The target is the anti-anti-sigma regulatory factor (antagonist of anti-sigma factor) from Legionellaceae.

Target sequence: MSISVKYFDNNILIKISGAFNTVTSLHAQPIFNELTEHIDRNIIIDLSKATRIDTSGIGALVFLFKRLRMAGYALELIGLHGQPLRKLKSLGLNQTMLIHPIV

Starting nanobody, numbered sequentially along the chain: QVQLQESGGGSVQAGGSLKLSCAASGRIEAVLAMGWFRQAPGQDREFVATINYFGSTEYADSVKGRFTISRDNAKNTGYLQMNSLKPEDTAVYYCAALVLLPSRARTIKYYWGQGTQVTVSS

The predicted pose of the binder on its target:
């Protein structure tokens, strides 16, 4: 699993590759904590190379979404397909978060 | 506002090569993802390849090993190198892009090119 970050003027782009599970959420936690300490941009998460997402990964996304929303910013997900897309849809989160499927 | 322009299509003999380009123009903060799709007469449009902002790629099984997608983030341009072309690759090739517009508002939009013809003769 890898995480890449790119800052733009009004957005932060994050790529998450591989499985987004309990183990990999621990690697993401310091990054997400830092991003939510001083919220001044929207966040876009590219999940095009994410192979699976479990409840820990979902929890991390919901945490980001709520913190951003309270600060007046948005979380958007791009590149969704396969299991991560099906999981988010099954939980109704595709109506809560802004989602841009790959196809 | 944002437009995608494909170029590089044409006719080649089987076994030949072509390189397609897709240039995004207009007010663009970033091209978050870029991809190629193709449609032969009488068939559904099919996925060919995509590349994200960080250079990660996906390919359709039918083109793996023969096609290579790449991009130049500074030029907002994507490329599809097509080698070992077969008659079955004959189609109109469409570029698609997910574009981040320069705005404080939430502004991520899909754009499509008009398509470029690729013809591979036996």
């Amino acid at each position: 699993m890898s995480i890449s970050v790119k800052y733009f003027d009004n957005n932060i782009l994050i790529k998450i590759s591989g499985a987004f599970n309990t183990v990999t959420s621990l690697h993401a936690q310091p990054i997400f904590n830092e991003l939510t300490e001083h919220i001044d941009r929207n966040i876009i998460i590219d999940l095009s190379k994410a192979t699976r997402i479990d409840t820990s990964g979902i929890g991390a996304l919901v945490f980001l979404f709520k913190r951003l929303r309270m600060a007046g910013y948005a979380l958007e997900l791009i590149g969704l397909h396969g299991q991560p897309l099906r999981k988010l849809k099954s939980l109704g989160l595709n109506q809560t978060m802004l989602i841009h499927p790959i196809v | 506002q944002v437009q995608l322009q494909e170029s590089g299509g044409g006719s080649v003999q089987a076994g030949g090569s072509l390189k397609l380009s897709c240039a995004a123009s207009g007010r663009i903060e970033a091209v978050l993802a870029m991809g190629w799709f193709r449609q032969a007469p009488g068939q559904d449009r099919e996925f060919v390849a995509t590349i994200n902002y960080f250079g990660s790629t996906e390919y359709a099984d039918s083109v793996k090993g023969r096609f290579t997608i790449s991009r130049d983030n500074a030029k907002n341009t994507g490329y599809l190198q097509m080698n070992s072309l077969k008659p079955e690759d004959t189609a109109v090739y469409y570029c698609a892009a997910l574009v981040l517009l320069p705005s404080r508002a939430r502004t991520i939009k899909y754009y499509w090119g008009q398509g470029t013809q690729v013809t591979v003769s036996s």

None of these binders has been made or tested; all structures and binding effects are predictions.

The first candidate is Glu29Leu/Tyr53Gln/Ile108Leu. Glu29 in CDR1 touches the target's Phe8 and hydrogen-bonds to its Asp9 backbone. Tyr53 in CDR2 lies against target Lys6, Phe8 and Leu13, and Ile108 in CDR3 against Ile44, Glu76 and His100. The combination is predicted to be highly detrimental to binding. No reliable complex emerges. Removing Tyr53's ring from a largely nonpolar patch may contribute, but the changes cannot be separated.

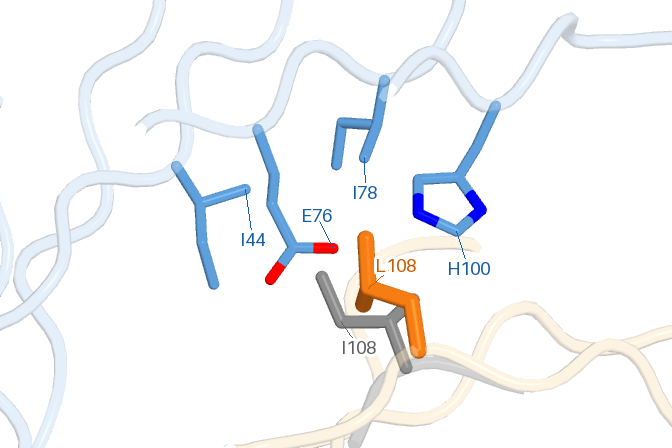
Ile108Leu laid onto the parent's pose near target Ile44, Glu76, Ile78 and His100, with the old side chain gray, the new one orange and target residues blue. These views use one predicted model apiece and draw its polar contacts as dashes; a bond that most other predictions lack is treated as absent in the text.

Next comes Ser56Asn/Arg106Phe/Ile108Leu. Ser56 in CDR2 hydrogen-bonds to target Lys15 and touches Lys49, Arg106 in CDR3 rests on the target's Leu98, and Ile108 sits as before. Computationally, this binder compares very unfavorably with the parent sequence. Its placement is uncertain, leaving no contacts to explain the loss.

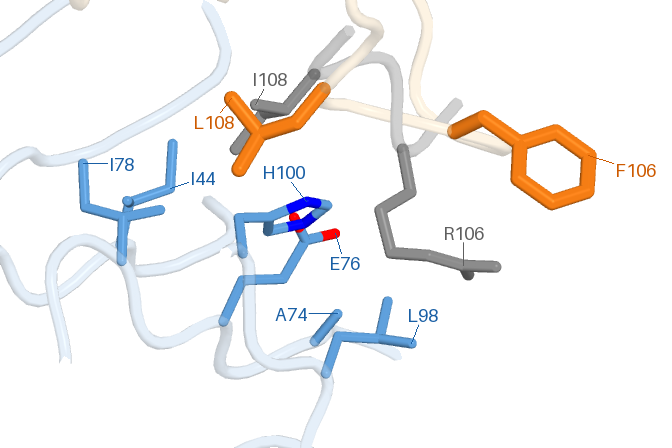
Ile108Leu and Arg106Phe near target Ile44, Glu76, Leu98 and His100.

Ile108Leu alone changes only the branching of the side chain facing target Ile44, Glu76 and His100. With it, the target is expected to be held more weakly. Again the model settles on no dependable arrangement. This change may account for part of the two earlier, larger losses.

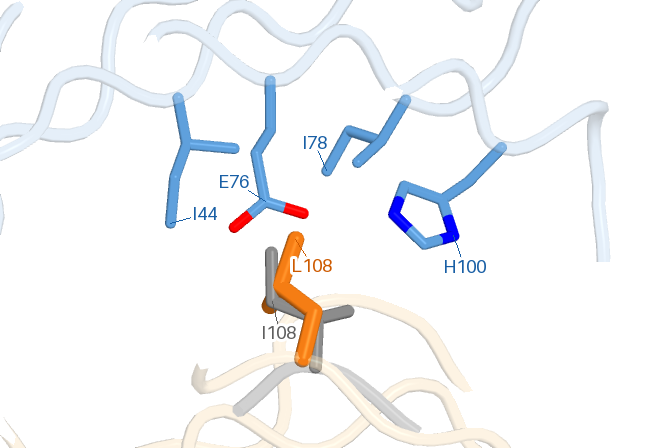
Ile108Leu near target Ile44, Glu76, Ile78 and His100.

Tyr53Trp/Phe54Leu/Tyr110Val replaces three aromatics. Tyr53 covers target Lys6, Phe8 and Leu13, while Phe54 spans Ser4, Val5, Lys6, Leu13 and Lys15. Tyr110 in CDR3 touches target Pro101 and hydrogen-bonds to its backbone. These changes severely impair predicted binding. No trustworthy structure results, though the smaller leucine and valine would probably cover less surface.

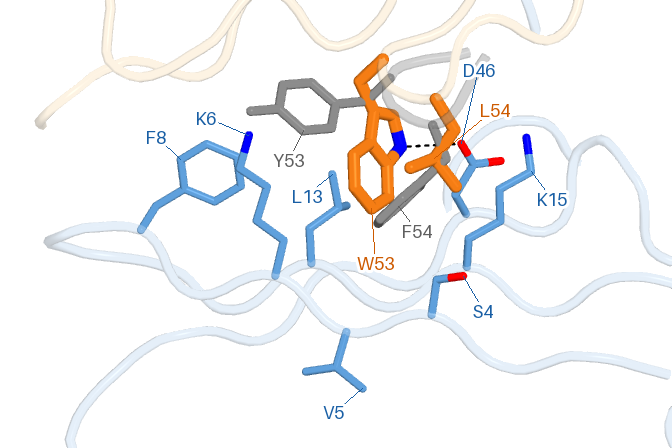
Tyr53Trp and Phe54Leu near target Ser4, Lys6, Phe8, Leu13 and Lys15.

Thr107Ser alters a CDR3 residue with no consistent target contact. With it in place, the binder plausibly binds about the same, according to the prediction. Serine makes no steady contact either, so the missing methyl group probably matters little. The parent sequence stays unchanged.

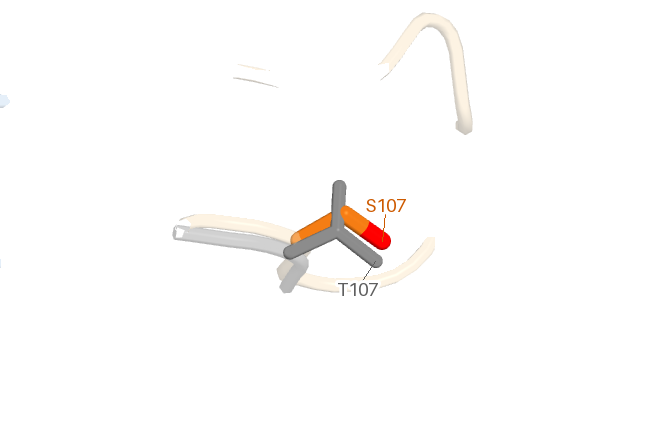
Thr107Ser, with no target residue close enough to draw.

Asn52Asp puts a charge on a CDR2 residue that hydrogen-bonds to target Ser48. The change is predicted to be beneficial and enters the parent sequence. Asp52 forms a salt bridge with target Lys15, which likely outweighs its proximity to the negative Asp46. Elsewhere, the binder's Glu29 gains hydrogen bonds to target Asn10.

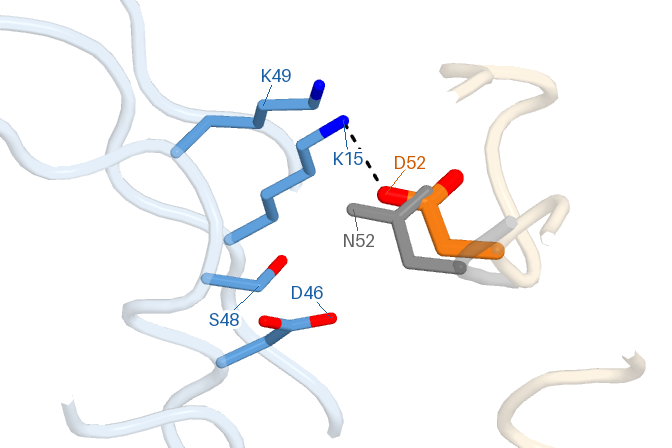
Asn52Asp near target Lys15, Asp46, Ser48 and Lys49.

Leu98Ile/Leu100Tyr/Tyr110Phe falls entirely in CDR3. The binder's Leu98 touches target Ile78, and Leu100 touches Asn11 and Ile44. Tyr110 now hydrogen-bonds to the target backbone from Pro101 to Val103. In the calculation, this candidate binds far less favorably than its parent and cannot be placed reliably. Phenylalanine lacks the hydroxyl available for such bonds, and tyrosine may crowd position 100, but neither effect is isolated.

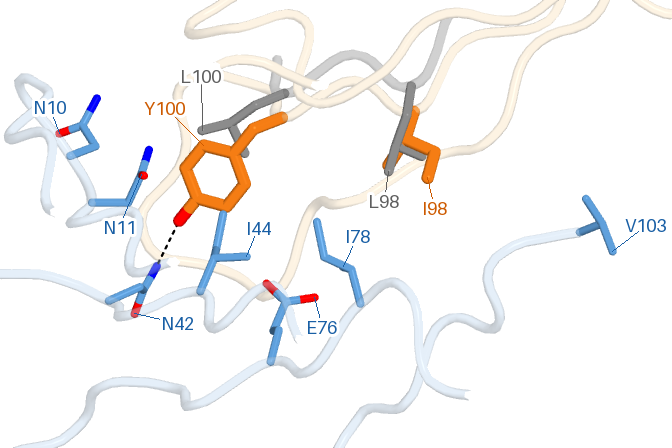
Leu100Tyr and Leu98Ile near target Asn11, Ile44 and Ile78.

In Ser56Asp/Ser103Thr/Ile108Leu, the original Ser56 hydrogen-bonds to target Lys15, Ser103 in CDR3 has no steady partner, and Ile108 touches target Ile44 and His100. With these changes the target should be held more tightly, by prediction, and all three are carried forward. Asp56 lies between target Lys15 and Lys49, forming a salt bridge with the former. Thr103 grazes target Asn10, and Leu108 reaches Ile44, Glu76 and His100. The added charge pairing is a plausible cause, since Ile108Leu alone was unfavorable in the starting sequence.

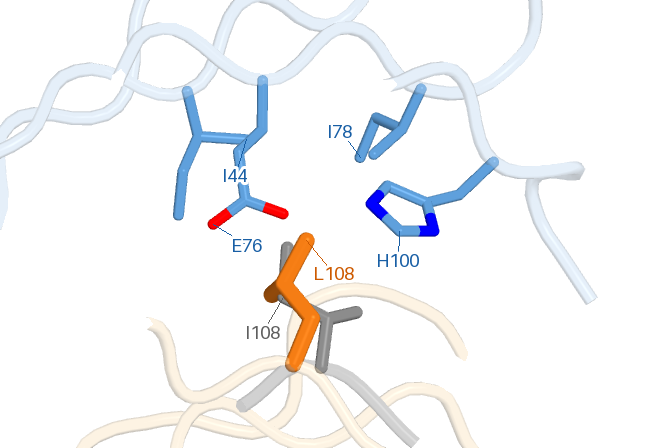
Ile108Leu among target Ile44, Glu76, Ile78 and His100.

Ala33Ile/Asp52Asn/Thr107Ser follows. Ala33 in CDR1 touches target Ile102, Asp52 pairs with Lys15 while close to Asp46, and Thr107 brushes Asn11 and Glu76. Together the changes improve modelled binding, giving a new parent sequence. Ile33 meets target Ile78, the restored Asn52 hydrogen-bonds to Asp46 and Ser48, and Ser107 stays peripheral. With Asp56 already pairing with target Lys15, a neutral residue at 52 may now be preferable because it avoids repelling Asp46. The added nonpolar contact could also help.

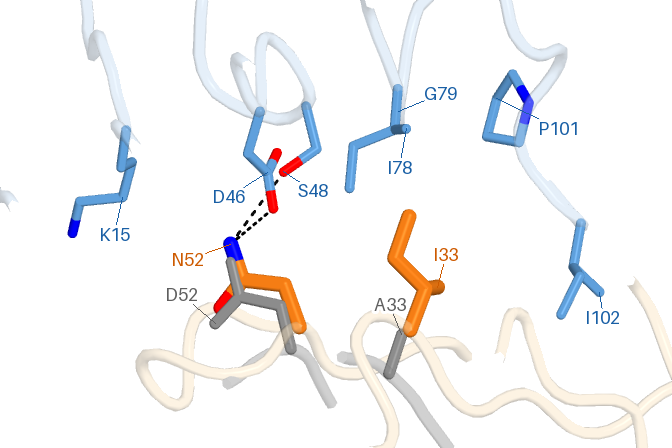
Asp52Asn and Ala33Ile near target Lys15, Asp46, Ser48, Ile78 and Ile102.

Leu108Ala shortens the side chain resting on target Ile44 and Glu76. The prediction suggests that this binder binds less well. Ala108 touches only target His100, and new hydrogen bonds from the binder's Glu29 do not compensate. Alanine is probably too short to cover the nonpolar surface at target Ile44.

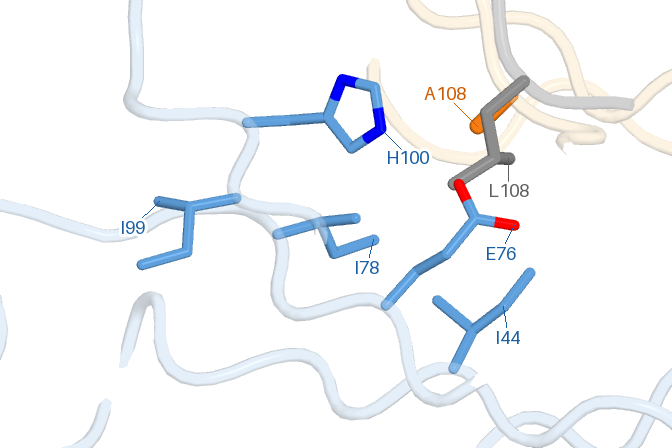
Leu108Ala near target Ile44, Glu76 and His100.

The next candidate is Phe54Met/Asp56Glu/Arg104Tyr. Phe54 covers target Ser4, Leu13 and Lys15, Asp56 pairs with Lys15 and touches Lys49, and the backbone of Arg104 in CDR3 hydrogen-bonds to target Asn42. The set is computed to be detrimental. Glu56 keeps the salt bridge and adds a hydrogen bond to target Ser17, and Tyr104 keeps the backbone bond. Met54, however, touches only Lys15, making the loss of the ring's broad coverage the likeliest explanation.

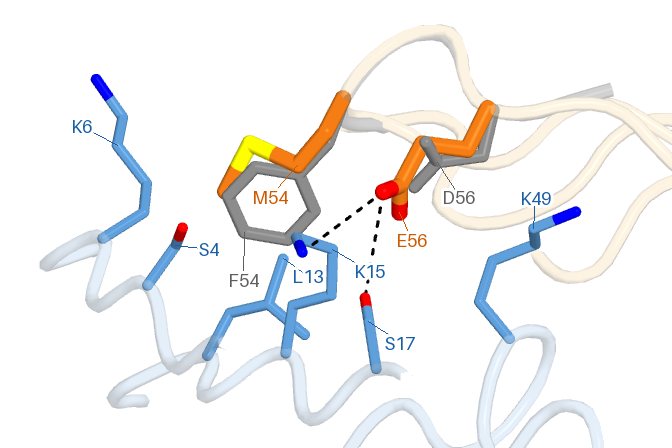
Phe54Met and Asp56Glu near target Ser4, Leu13, Lys15, Ser17 and Lys49.

Leu32Asp/Asp56Val/Tyr110Trp involves all three CDRs. Leu32 sits on target Leu13, Ile44 and Ile78, and Asp56 pairs with Lys15. Tyr110 runs along target Ile99 to Ile102, hydrogen-bonding to the His100 backbone. Computationally, this binder fares far worse than the parent sequence, with no credible bound arrangement. Placing a charge on a hydrophobic patch and removing a salt bridge are both likely to be costly.

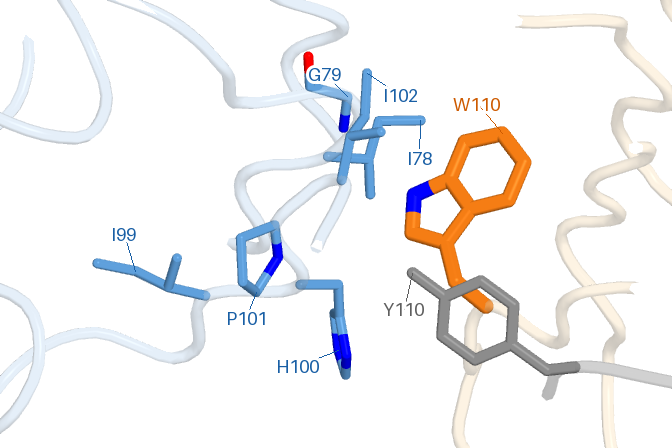
Tyr110Trp near target Ile99, His100, Pro101 and Ile102.

Ile33Tyr/Ala96Pro/Leu108Phe changes residues that touch target Ile78 (Ile33), Ile102 (Ala96, at the base of CDR3), and Ile44 and Glu76 (Leu108). If it is adopted, the predicted hold on the target weakens. Tyr33 hydrogen-bonds to target Asp46 and Ser48, while the binder's Asn52 loses its bond to Ser48. Phe108 adds target Ile78 and His100, and Pro96 has no steady contact. These mostly richer contacts do not explain the result; proline may distort the base of the loop.

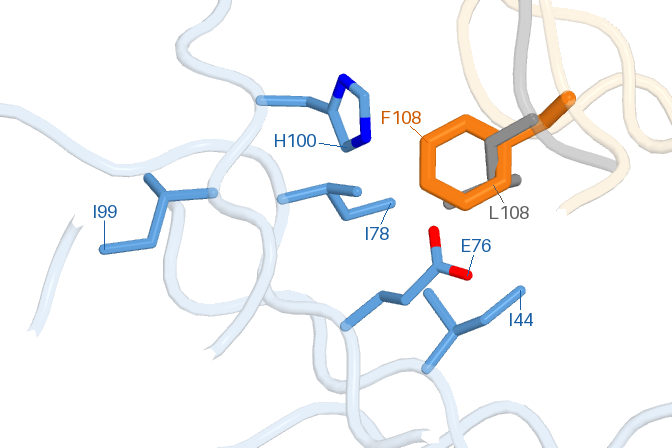
Leu108Phe near target Ile44, Glu76, Ile78 and His100.

In Glu29Leu/Leu108Ala/Tyr110Thr, the outgoing Glu29 contacts target Phe8 and the Asp9 backbone, Leu108 covers Ile44 and Glu76, and Tyr110 lines Ile99 to Ile102. The changes impair binding in the model. Leu29 only skims target Phe8 and Asn10, Ala108 reaches just His100, and Thr110 loses steady contact. All three give up interactions, although Leu108Ala is unfavorable even alone.

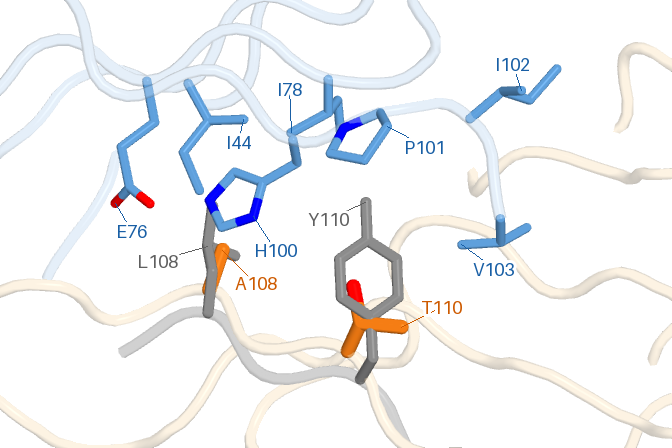
Leu108Ala and Tyr110Thr near target Ile44, Glu76, His100 and Ile102.

Glu29Arg/Glu58Asn/Val99Ile removes two acidic residues. Glu29 touches target Phe8 and sits near the like charge of Asp9, Glu58 in CDR2 forms a salt bridge with target Lys49, and Val99 in CDR3 has no steady contact. This binder is predicted to bind better and becomes the parent sequence. Arg29 still touches Phe8 and now forms a salt bridge with Asp9. Asn58 hydrogen-bonds to target Lys49 and the Ser48 backbone, while the binder's Ile99 finds no lasting partner. Turning repulsion into attraction at Asp9 is a likely contributor, though not separately tested.

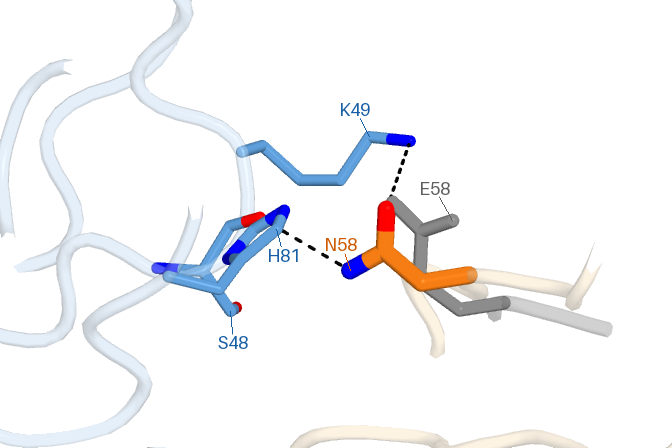
Glu58Asn near target Ser48, Lys49 and His81.

Arg29Ile/Leu32Ile/Leu108Arg changes Arg29, which contacts target Phe8 and Asp9, along with Leu32 on target Ile44 and Ile78, and Leu108 on Ile44, Glu76 and His100. The predicted effect on binding is detrimental. Ile29 keeps Phe8 but loses the salt bridge, and Ile32 trades target Ile44 for Leu13. Arg108 pairs with Glu76 and makes a backbone hydrogen bond to His100, but also leaves Ile44. The new charge pair apparently cannot offset these losses.

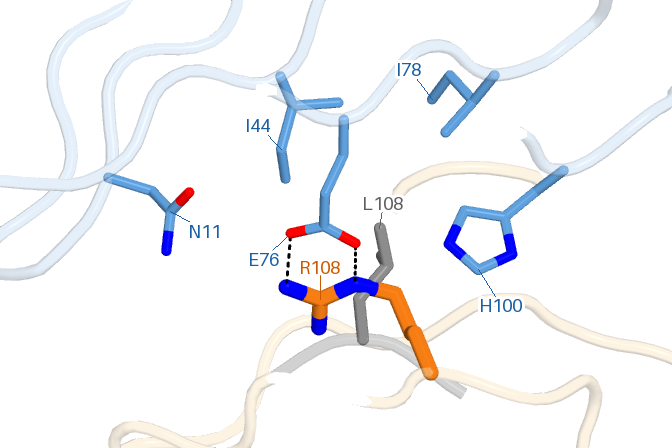
Leu108Arg near target Ile44, Glu76 and His100.

The best design overall carries Glu29Arg/Ala33Ile/Ser56Asp/Glu58Asn/Val99Ile/Ser103Thr/Thr107Ser/Ile108Leu. It is predicted to bind far better than the starting nanobody, with a confidently modelled interface.

Final sequence: QVQLQESGGGSVQAGGSLKLSCAASGRIRAVLIMGWFRQAPGQDREFVATINYFGDTNYADSVKGRFTISRDNAKNTGYLQMNSLKPEDTAVYYCAALILLPTRARSLKYYWGQGTQVTVSS

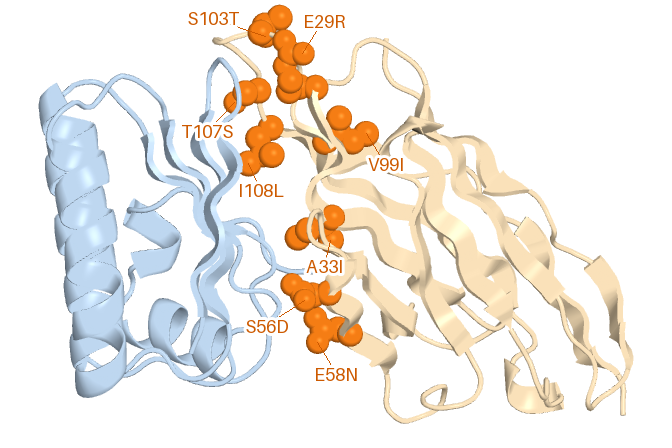
The final complex, with the target pale blue, the binder pale orange and side chains that differ from the start as orange spheres.

The predictions favor nonpolar coverage of the target's Phe8, Leu13, Ile44 and Ile78. The binder supplies this through aromatic Tyr53 and Phe54 and aliphatic residues at 32, 33, 98, 100 and 108. Tyr110 engages the target's C-terminal backbone, with framework Phe37, Phe47 and Trp112 against target Ile102 and Val103.

Around that surface, the favored designs match the target's polar groups: arginine at 29 for Asp9, aspartate at 56 for Lys15, asparagine at 52 for Asp46 and Ser48 once Asp56 is present, and asparagine at 58 for Ser48 and Lys49.

The clearest change to avoid is shrinking position 108 to alanine. Replacing the aromatics at 53, 54 or 110, or putting a charge at 32 or 108, also accompanies weaker predicted binding, although these were tried only in combinations.